# Antibody Fv changes against ureidoglycolate lyase

Target, ureidoglycolate lyase from Eubacteriales: MREIKVSELTLEEFKPFGSFARMINPTARGNGVGGMAFYADLEILELGDTHAAAFSTTRVTNQMKPVIVALERHSHCGEGILSLDGDMLVYFAPAGAEYPKALEELKAFRVPAGVMLTIRPGVWHCMPFTVDTEVINVLNVLPERTYANDCEMHLLEEKDRTAIVC

Starting Fv: VH: EVQLVESGGGLVQPGGSLRLSCAASGFDFELSIIHWVRQAPGKGLEWVAEFFSYSRKLYYADSVKGRFTISADTSKNTAYLQMNSLRAEDTAVYYCARSEEAETVDDDPNHIDYWGQGTLVTVSS VL: DIQMTQSPSSLSASVGDRVTITCRASQSVGNRLAWYQQKPGKAPKLLIYSASSLQSGVPSRFSGSRSGTDFTLTISSLQPEDFATYYCQQYVSITITFGQGTKVEIK

In silico complex, binder last:
């Protein structure tokens, strides 16, 4: 079985895919008075030609082993990805890669709860994994009806399935 | 050798426009924050605007919002400051400066570590 | 906006003197404070970041410290090349602000 190691979530390592920011207790600069601070534009989502974003949830249970079995992409919009309640394991390939060559460019990351990722249009990804909890709830932000209108999905052949190793 | 070279300063009448350029070299422009900071003659430093090259965030001082636009061409490692509706109080030396974008979610924002030589903008009748 | 108030506005000192410059923030900035040196006709140069961290290449006679919202830049033994204007700067807010400057002059 193919294997990929978890990469550190840094700007240098993540820049082929998108950007990230802490939404809980942000370290970024903010503006505020008294007991309130506002952190403008921590992440910016590309909506393409649409005027409306939808907020969806992916609930993930522990799978015993984090094995990548599918890849998908959305070619006309970005995607916001935020675990609400536990660390998640995620994986991406760059937008410019075509399937199946995208498999050679996969990188995996461990992402703490409360850290928002935004990935660019065309970036390959699929189902996240739990790390040290039995369940996580992941917020997904996309234009409305993206899964009906803008989703290219590939199920991996057995030889191409990829384990994420820590 | 980090270098930031400003250009485009000069004399302009009130209400006029001017575009400043900041040519950068010696560092990864894509992972940097470019600042514009100005200093009126005999006065202190005033932050004007910043541009996050990678995350593409933009922030402006209240004194210039709606009149100034910061932008960049990453293929040329160059940042720009478009200054419109100029006023006498905009007369200053304009410095281009840089900091690095934070590497991880746990890192604090980075300080400005390098400055250009500055370019003089004079707004006068 | 976070106001940064430096004290004194200017001072006169001799080579070898210990010089202390203070900077007070109008609200908490944590350790997100930098010190810059500026000589006439030149761009500012970074001395201290994160309140007390010495920038590479800066002489060890420069030091920074924090007590709450009060910050201090110290030059332990003033040298001829240290006659300049010094600025503090917070970088906790989206709106970055500088102190008004402290001019260090030869006595």
């Amino acid at each position: 079985m193919r294997e990929i190691k978890v990469s550190e979530l840094t700007l240098e390592e993540f820049k082929p895919f998108g950007s990230f920011a802490r939404m809980i207790n942000p370290t970024a600069r903010g503006n505020g008075v008294g007991g309130m601070a506002f952190y403008a534009d921590l992440e910016i989502l590309e909506l393409g030609d649409t005027h409306a974003a939808a907020f969806s949830t992916t609930r993930v249970t522990n799978q015993m082993k984090p094995v990548i079995v599918a890849l998908e992409r959305h070619s006309h919009c970005g995607e916001g990805i935020l675990s609400l309640d536990g660390d998640m394991l995620v994986y991406f390939a760059p937008a410019g890669a075509e399937y199946p060559k995208a498999l050679e460019e996969l990188k995996a990351f461990r992402v703490p709860a409360g850290v928002m990722l935004t990935i660019r249009p065309g970036v390959w990804h699929c189902m996240p994994f739990t790390v040290d909890t039995e369940v996580i709830n992941v917020l997904n932000v996309l234009p409305e009806r993206t899964y009906a209108n803008d989703c290219e999905m590939h199920l991996l052949e057995e030889k191409d399935r990829t384990a994420i190793v820590c | 050798e980090v270098q930031l070279v400003e250009s485009g300063g000069g004399l302009v009448q009130p209400g006029g426009s001017l575009r400043l350029s900041c040519a950068a070299s010696g560092f990864d422009f894509e992972l940097s924050i470019i600042h514009w900071v100005r200093q009126a003659p005999g006065k202190g430093l005033e932050w004007v605007a910043e541009f996050f090259s990678y995350s593409r965030k933009l922030y402006y001082a209240d004194s210039v919002k709606g009149r100034f636009t910061i932008s960049a061409d990453t293929s040329k490692n160059t940042a720009y400051l478009q200054m419109n509706s100029l006023r006498a109080e905009d007369t200053a030396v304009y410095y281009c400066a840089r900091s690095e974008e934070a590497e991880t979610v746990d890192d604090d924002p980075n300080h400005i570590d390098y400055w250009g030589q500055g370019t003089l903008v004079t707004v006068s009748s | 906006d976070i106001q940064m108030t430096q004290s004194p506005s200017s001072l006169s000192a001799s080579v070898g003197d210990r010089v202390t410059i203070t900077c007070r923030a109008s609200q908490s900035v944590g350790n997100r404070l930098a010190w810059y040196q500026q000589k006439p006709g030149k761009a500012p140069k970074l001395l201290i970041y994160s309140a007390s961290s010495l920038q590479s290449g800066v002489p060890s006679r420069f030091s920074g410290s924090r007590s709450g919202t009060d910050f201090t830049l110290t030059i332990s033994s003033l040298q001829p090349e240290d006659f300049a204007t010094y600025y503090c700067q917070q970088y906790v807010s989206i709106t970055i602000t500088f102190g008004q400057g402290t001019k260090v002059e030869i006595k």

H: and L: mark the antibody's heavy and light chains, and unprefixed residues are the target's. Numbering is sequential along each chain.

The site spans a helix carrying L11, E12 and K15, a strand from G18 to R22, the T27–G32 segment and a loop around A40. The heavy chain reaches all four, while the light chain meets the T27–G32 segment. All structures here are computed, and each outcome is calculated from the modelled interface rather than measured.

## The helix and its surroundings

Step 1 makes H:L31Y and H:Y59F, and the predicted effect is neutral. H:Y31 adds packing on E12 to the existing L11 contact, while H:D28 loses its salt bridge with K15. H:F59, lacking a hydroxyl, rests against A40 instead of hydrogen-bonding to its backbone. Gains and losses may cancel. The parent sequence stays, as it does whenever a step fails to rank higher.

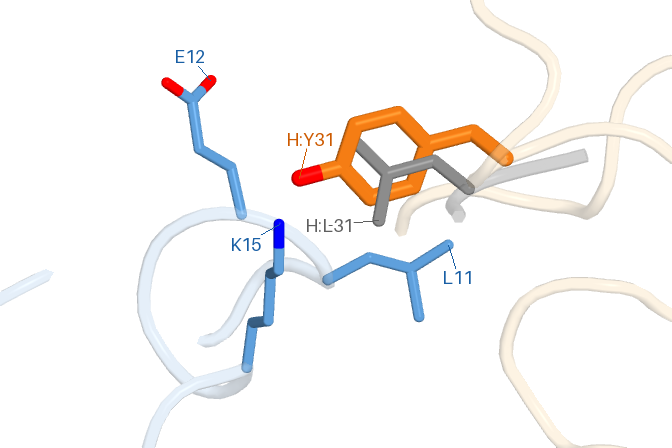
H:L31Y beside L11, E12 and K15, with the old side chain gray, the new one orange and target residues blue. Throughout, dashed lines are the polar contacts of just the one model drawn; the text follows the consensus of the predictions, so the two can differ.

Step 2, H:E103L with L:Y91F, ranks lower. Leucine keeps the backbone hydrogen bond to L11 but loses glutamate's packing on T10. Either ring at L:91 only grazes R29, and nearby L:S93 loses its hydrogen bond to N31. Either loss could contribute.

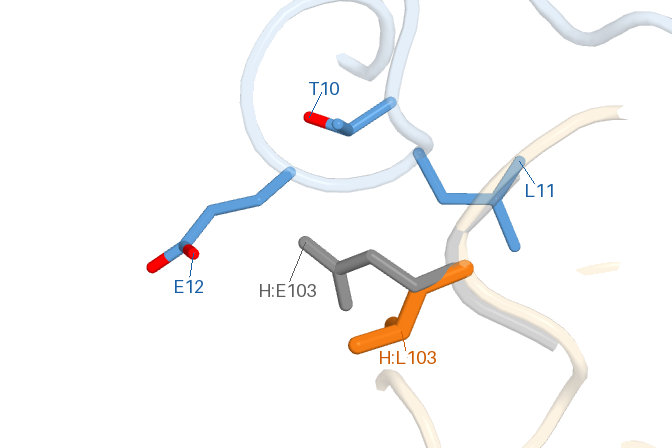
H:E103L with T10, L11 and E12.

Step 3 pairs H:I33V with H:Y54F and ranks about level. Neither residue at H:33 makes a steady target contact. H:F54 retains the packing on L11, K15, G18 and S19 without tyrosine's hydrogen bonds to the K15 and G18 backbones, suggesting that the hydroxyl is dispensable.

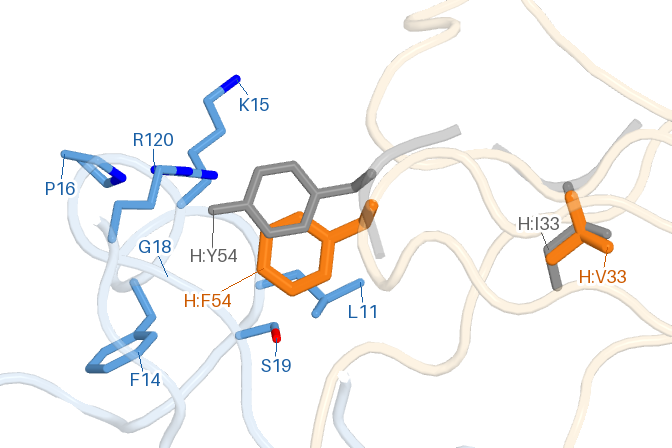
H:Y54F and H:I33V, with target residues including L11, K15, G18 and S19.

Step 4 combines H:Y54F with L:V92N and is predicted to strengthen binding. The ring again keeps its packing and gives up its hydrogen bonds. L:N92 only brushes R29 and G30, where valine made a backbone hydrogen bond with G30. These contacts do not explain the gain. Both changes enter the parent sequence.

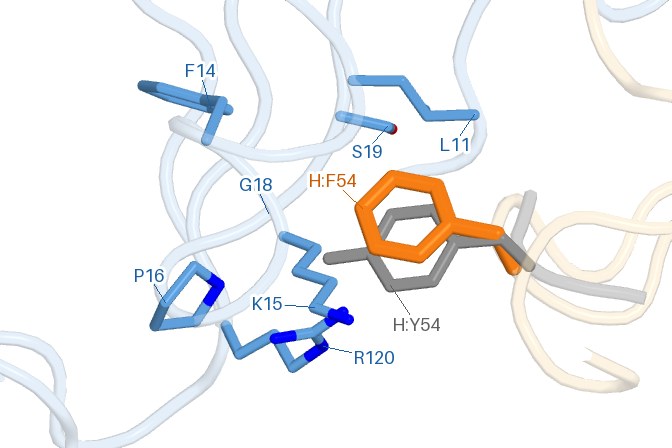
H:Y54F among L11, K15, G18 and S19.

For step 5, H:L31N and H:E50W, the predicted effect is negative. H:N31 stays against L11 and adds hydrogen bonds to E12 and K15. H:W50, however, hardly reaches R29, with which glutamate formed a salt bridge. Losing that charge pair plausibly outweighs the new bonds.

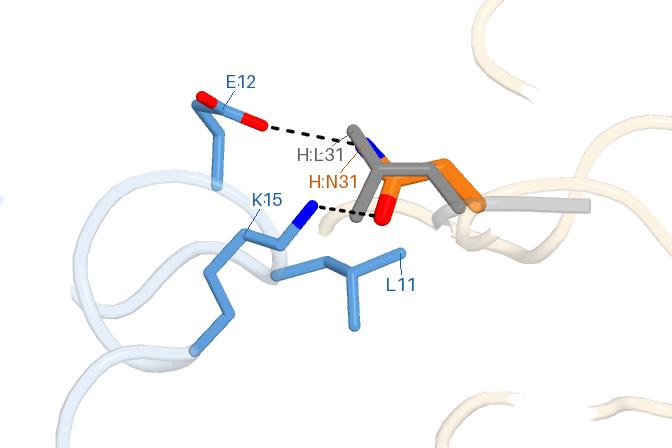
H:L31N with L11, E12 and K15.

Step 6 introduces H:D28L and H:T104D, which together are predicted to weaken binding. Leucine removes a negative charge near E12, but also the salt bridge with K15. H:D104, like threonine, only skims L9, T10 and F20. The lost bridge or a poorly partnered new charge could be responsible.

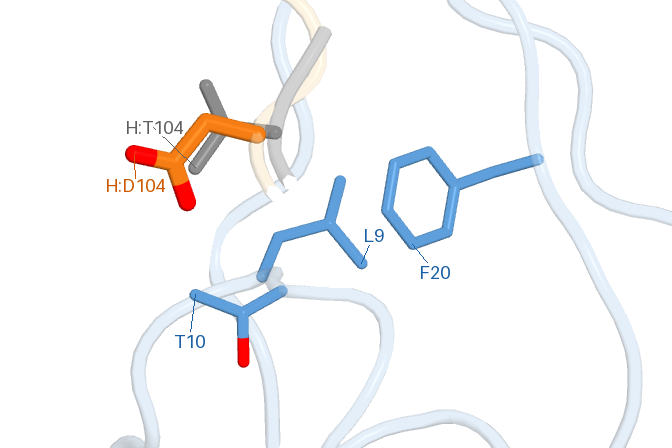
H:T104D with L9, T10 and F20.

Step 7, H:F54I plus H:P109Q, leaves the ranking essentially unchanged. Isoleucine holds L11, K15 and S19 but releases G18, and glutamine keeps A28 but loses proline's packing on R29. New contacts elsewhere, including a hydrogen bond from the H:V105 backbone to R22, may compensate.

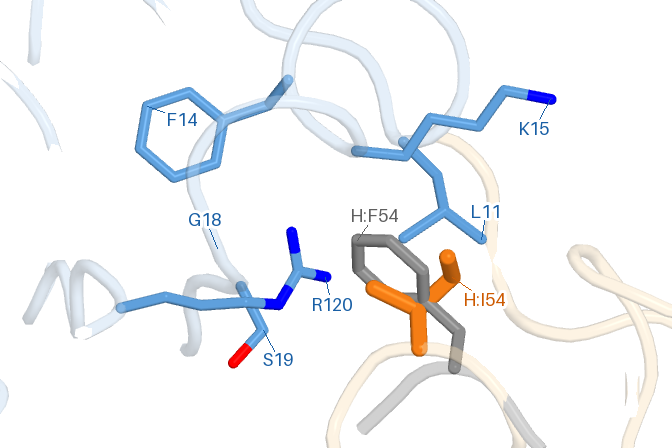
H:F54I beside L11, K15, G18 and S19.

## The A40 loop and the heavy-chain loops

Step 8 makes H:L31I and H:K57R, and the design ranks higher. H:I31 packs on K15 as well as L11. H:R57 trades lysine's packing and hydrogen bond at L42 for packing on D41, though it approaches the like-charged R29. Meanwhile H:E30 gains packing on K15 and a salt bridge with R120. Fuller contact around the helix may explain the gain, but neither change is isolated. Both are carried forward.

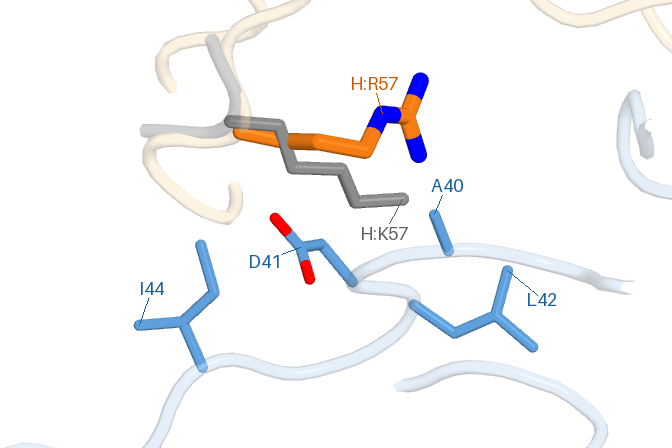
H:K57R with A40, D41, L42 and I44.

In step 9, H:Y59F and L:I94D have little predicted effect. H:F59 loses the hydrogen bond and most contact with A40. L:D94 keeps G30 but gives up isoleucine's packing on N31 and A40. H:R57 now hydrogen-bonds to the R29 and A40 backbones, perhaps making up the difference.

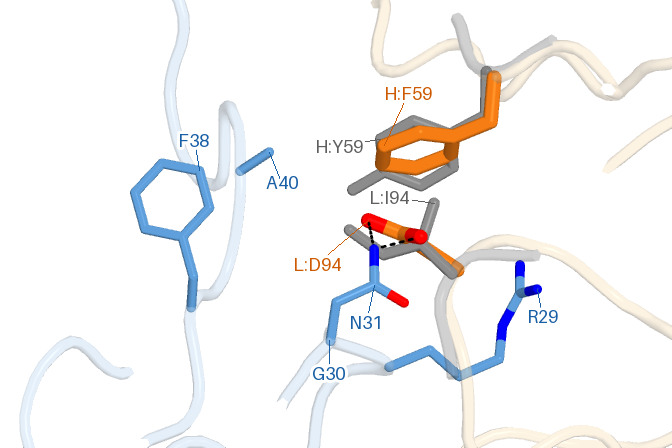
L:I94D and H:Y59F with R29, G30, N31 and A40.

Step 10 brings H:A102P and H:D107E, and the predicted effect is positive. Their own contacts are unchanged: H:102 lightly touches L11, and the H:107 backbone bonds to T27. Neighbouring H:E103 gains a hydrogen bond to the E12 backbone. Proline restricts backbone motion and might steady this loop, though either change could be responsible. Both join the parent sequence.

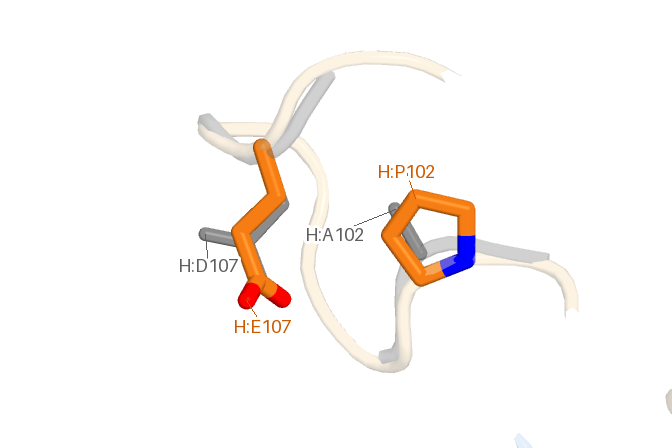
H:D107E and H:A102P, with no target residue near enough to draw.

## Around R29 and across to the helix

Step 11, H:Y59I with L:I96H, ranks far lower. H:I59 loses tyrosine's packing and hydrogen bond at A40. Farther away, H:E30 loses its R120 salt bridge, and both it and H:I31 stop packing on K15. L:H96 keeps the packing on R29 and adds a hydrogen bond, which apparently cannot offset those losses. Enclosing a polar histidine beside arginine may also carry a cost.

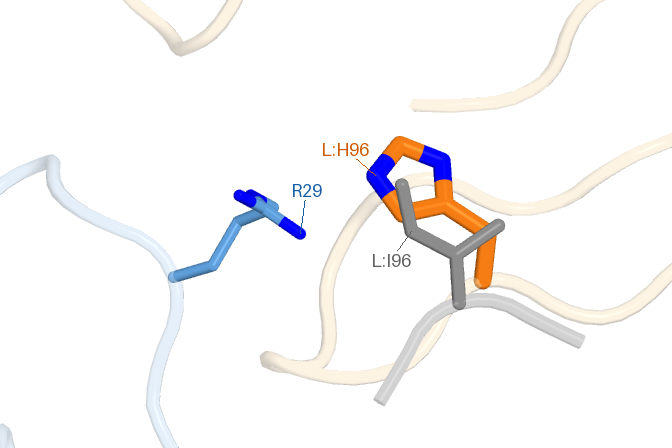
L:I96H beside R29.

Step 12 makes L:R32V and L:S93Q, and binding is predicted to weaken. The short valine cannot replace arginine's hydrogen bonds to the T27 and A28 backbones. L:Q93 reaches G30 and G32 but lacks serine's backbone bond to R29, and L:N92 loses a backbone bond to G30 that it makes in the parent sequence. A thinner hydrogen-bond network is a likely cause.

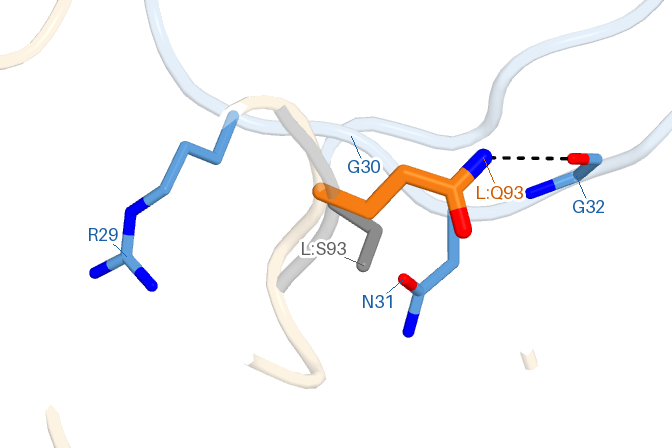
L:S93Q with R29, G30, N31 and G32.

Step 13 pairs H:I31M with H:Y59I and ranks lower. Methionine preserves the packing on L11 and K15, while the A40 contacts of H:59 and the H:E30 salt bridge disappear again. The echo of step 11 points toward H:Y59I, although it is never tested alone.

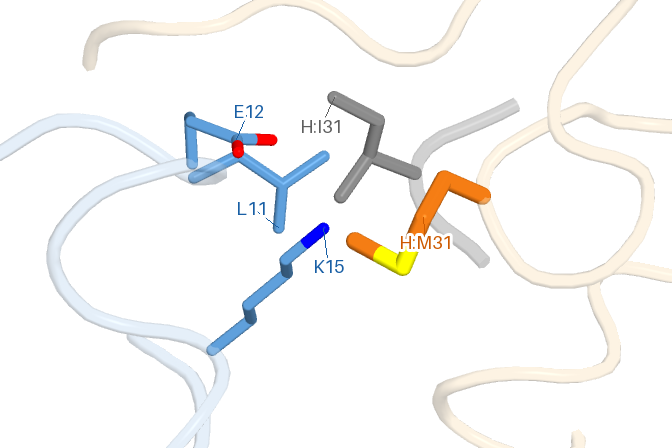
H:I31M with L11, E12 and K15.

With H:D28T and H:F54M, step 14 is predicted to leave binding about the same. Threonine gives up both the K15 salt bridge and the repulsion from E12. Flexible methionine keeps L11, K15 and S19, exchanges F20 for F14 and G18, and bonds through its backbone to R120, possibly balancing the lost bridge. Neither change is kept.

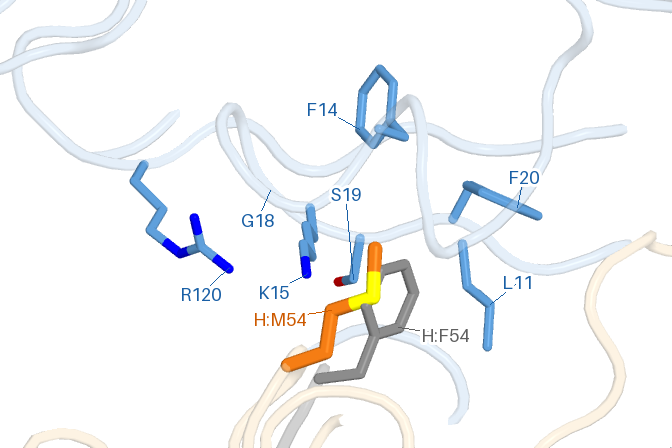
H:F54M among L11, F14, K15, G18, S19, F20 and R120.

## The whole interface

The best design comes from step 10 and ranks far higher than the start. It carries H:L31I, H:Y54F, H:K57R, H:A102P, H:D107E and L:V92N.

Its sequence: VH: EVQLVESGGGLVQPGGSLRLSCAASGFDFEISIIHWVRQAPGKGLEWVAEFFSFSRRLYYADSVKGRFTISADTSKNTAYLQMNSLRAEDTAVYYCARSEEPETVDEDPNHIDYWGQGTLVTVSS VL: DIQMTQSPSSLSASVGDRVTITCRASQSVGNRLAWYQQKPGKAPKLLIYSASSLQSGVPSRFSGSRSGTDFTLTISSLQPEDFATYYCQQYNSITITFGQGTKVEIK

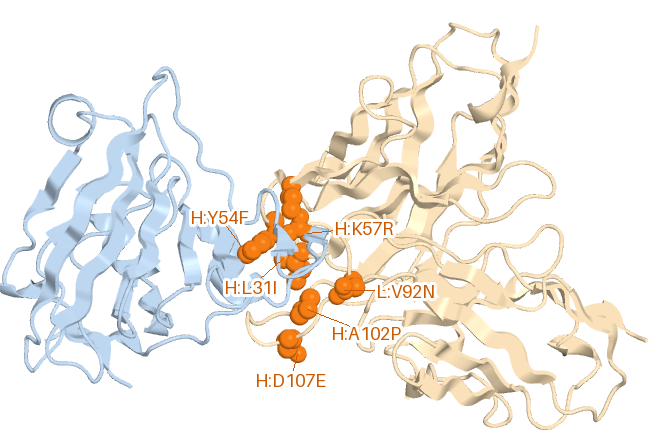
The final complex, with the target pale blue, the binder pale orange and side chains that differ from the start as orange spheres.

Because the changes come in pairs, preferences at single positions remain inferences. The predictions favor hydrophobic packing over L11 and K15, supplied by isoleucine at H:31 and phenylalanine at H:54, where isoleucine and methionine also appear tolerated. Near A40 they favor an aromatic ring at H:59. H:V105, never varied, covers F20 and V115.

Around this packing, the modelled interface pairs acidic side chains with the target's positive charges: H:E50 with R29, H:E30 with R120, H:D106 with R22 and, seemingly more replaceable, H:D28 with K15. Long polar side chains reach the target's backbone, with H:E103 at L11 and E12, and L:R32 at T27 and A28.

The predictions argue against hydrophobic replacements for H:E50, H:E103 or L:R32, and against isoleucine at H:59. They also caution against adding a hydrogen bond at the expense of an established salt bridge or well-seated ring.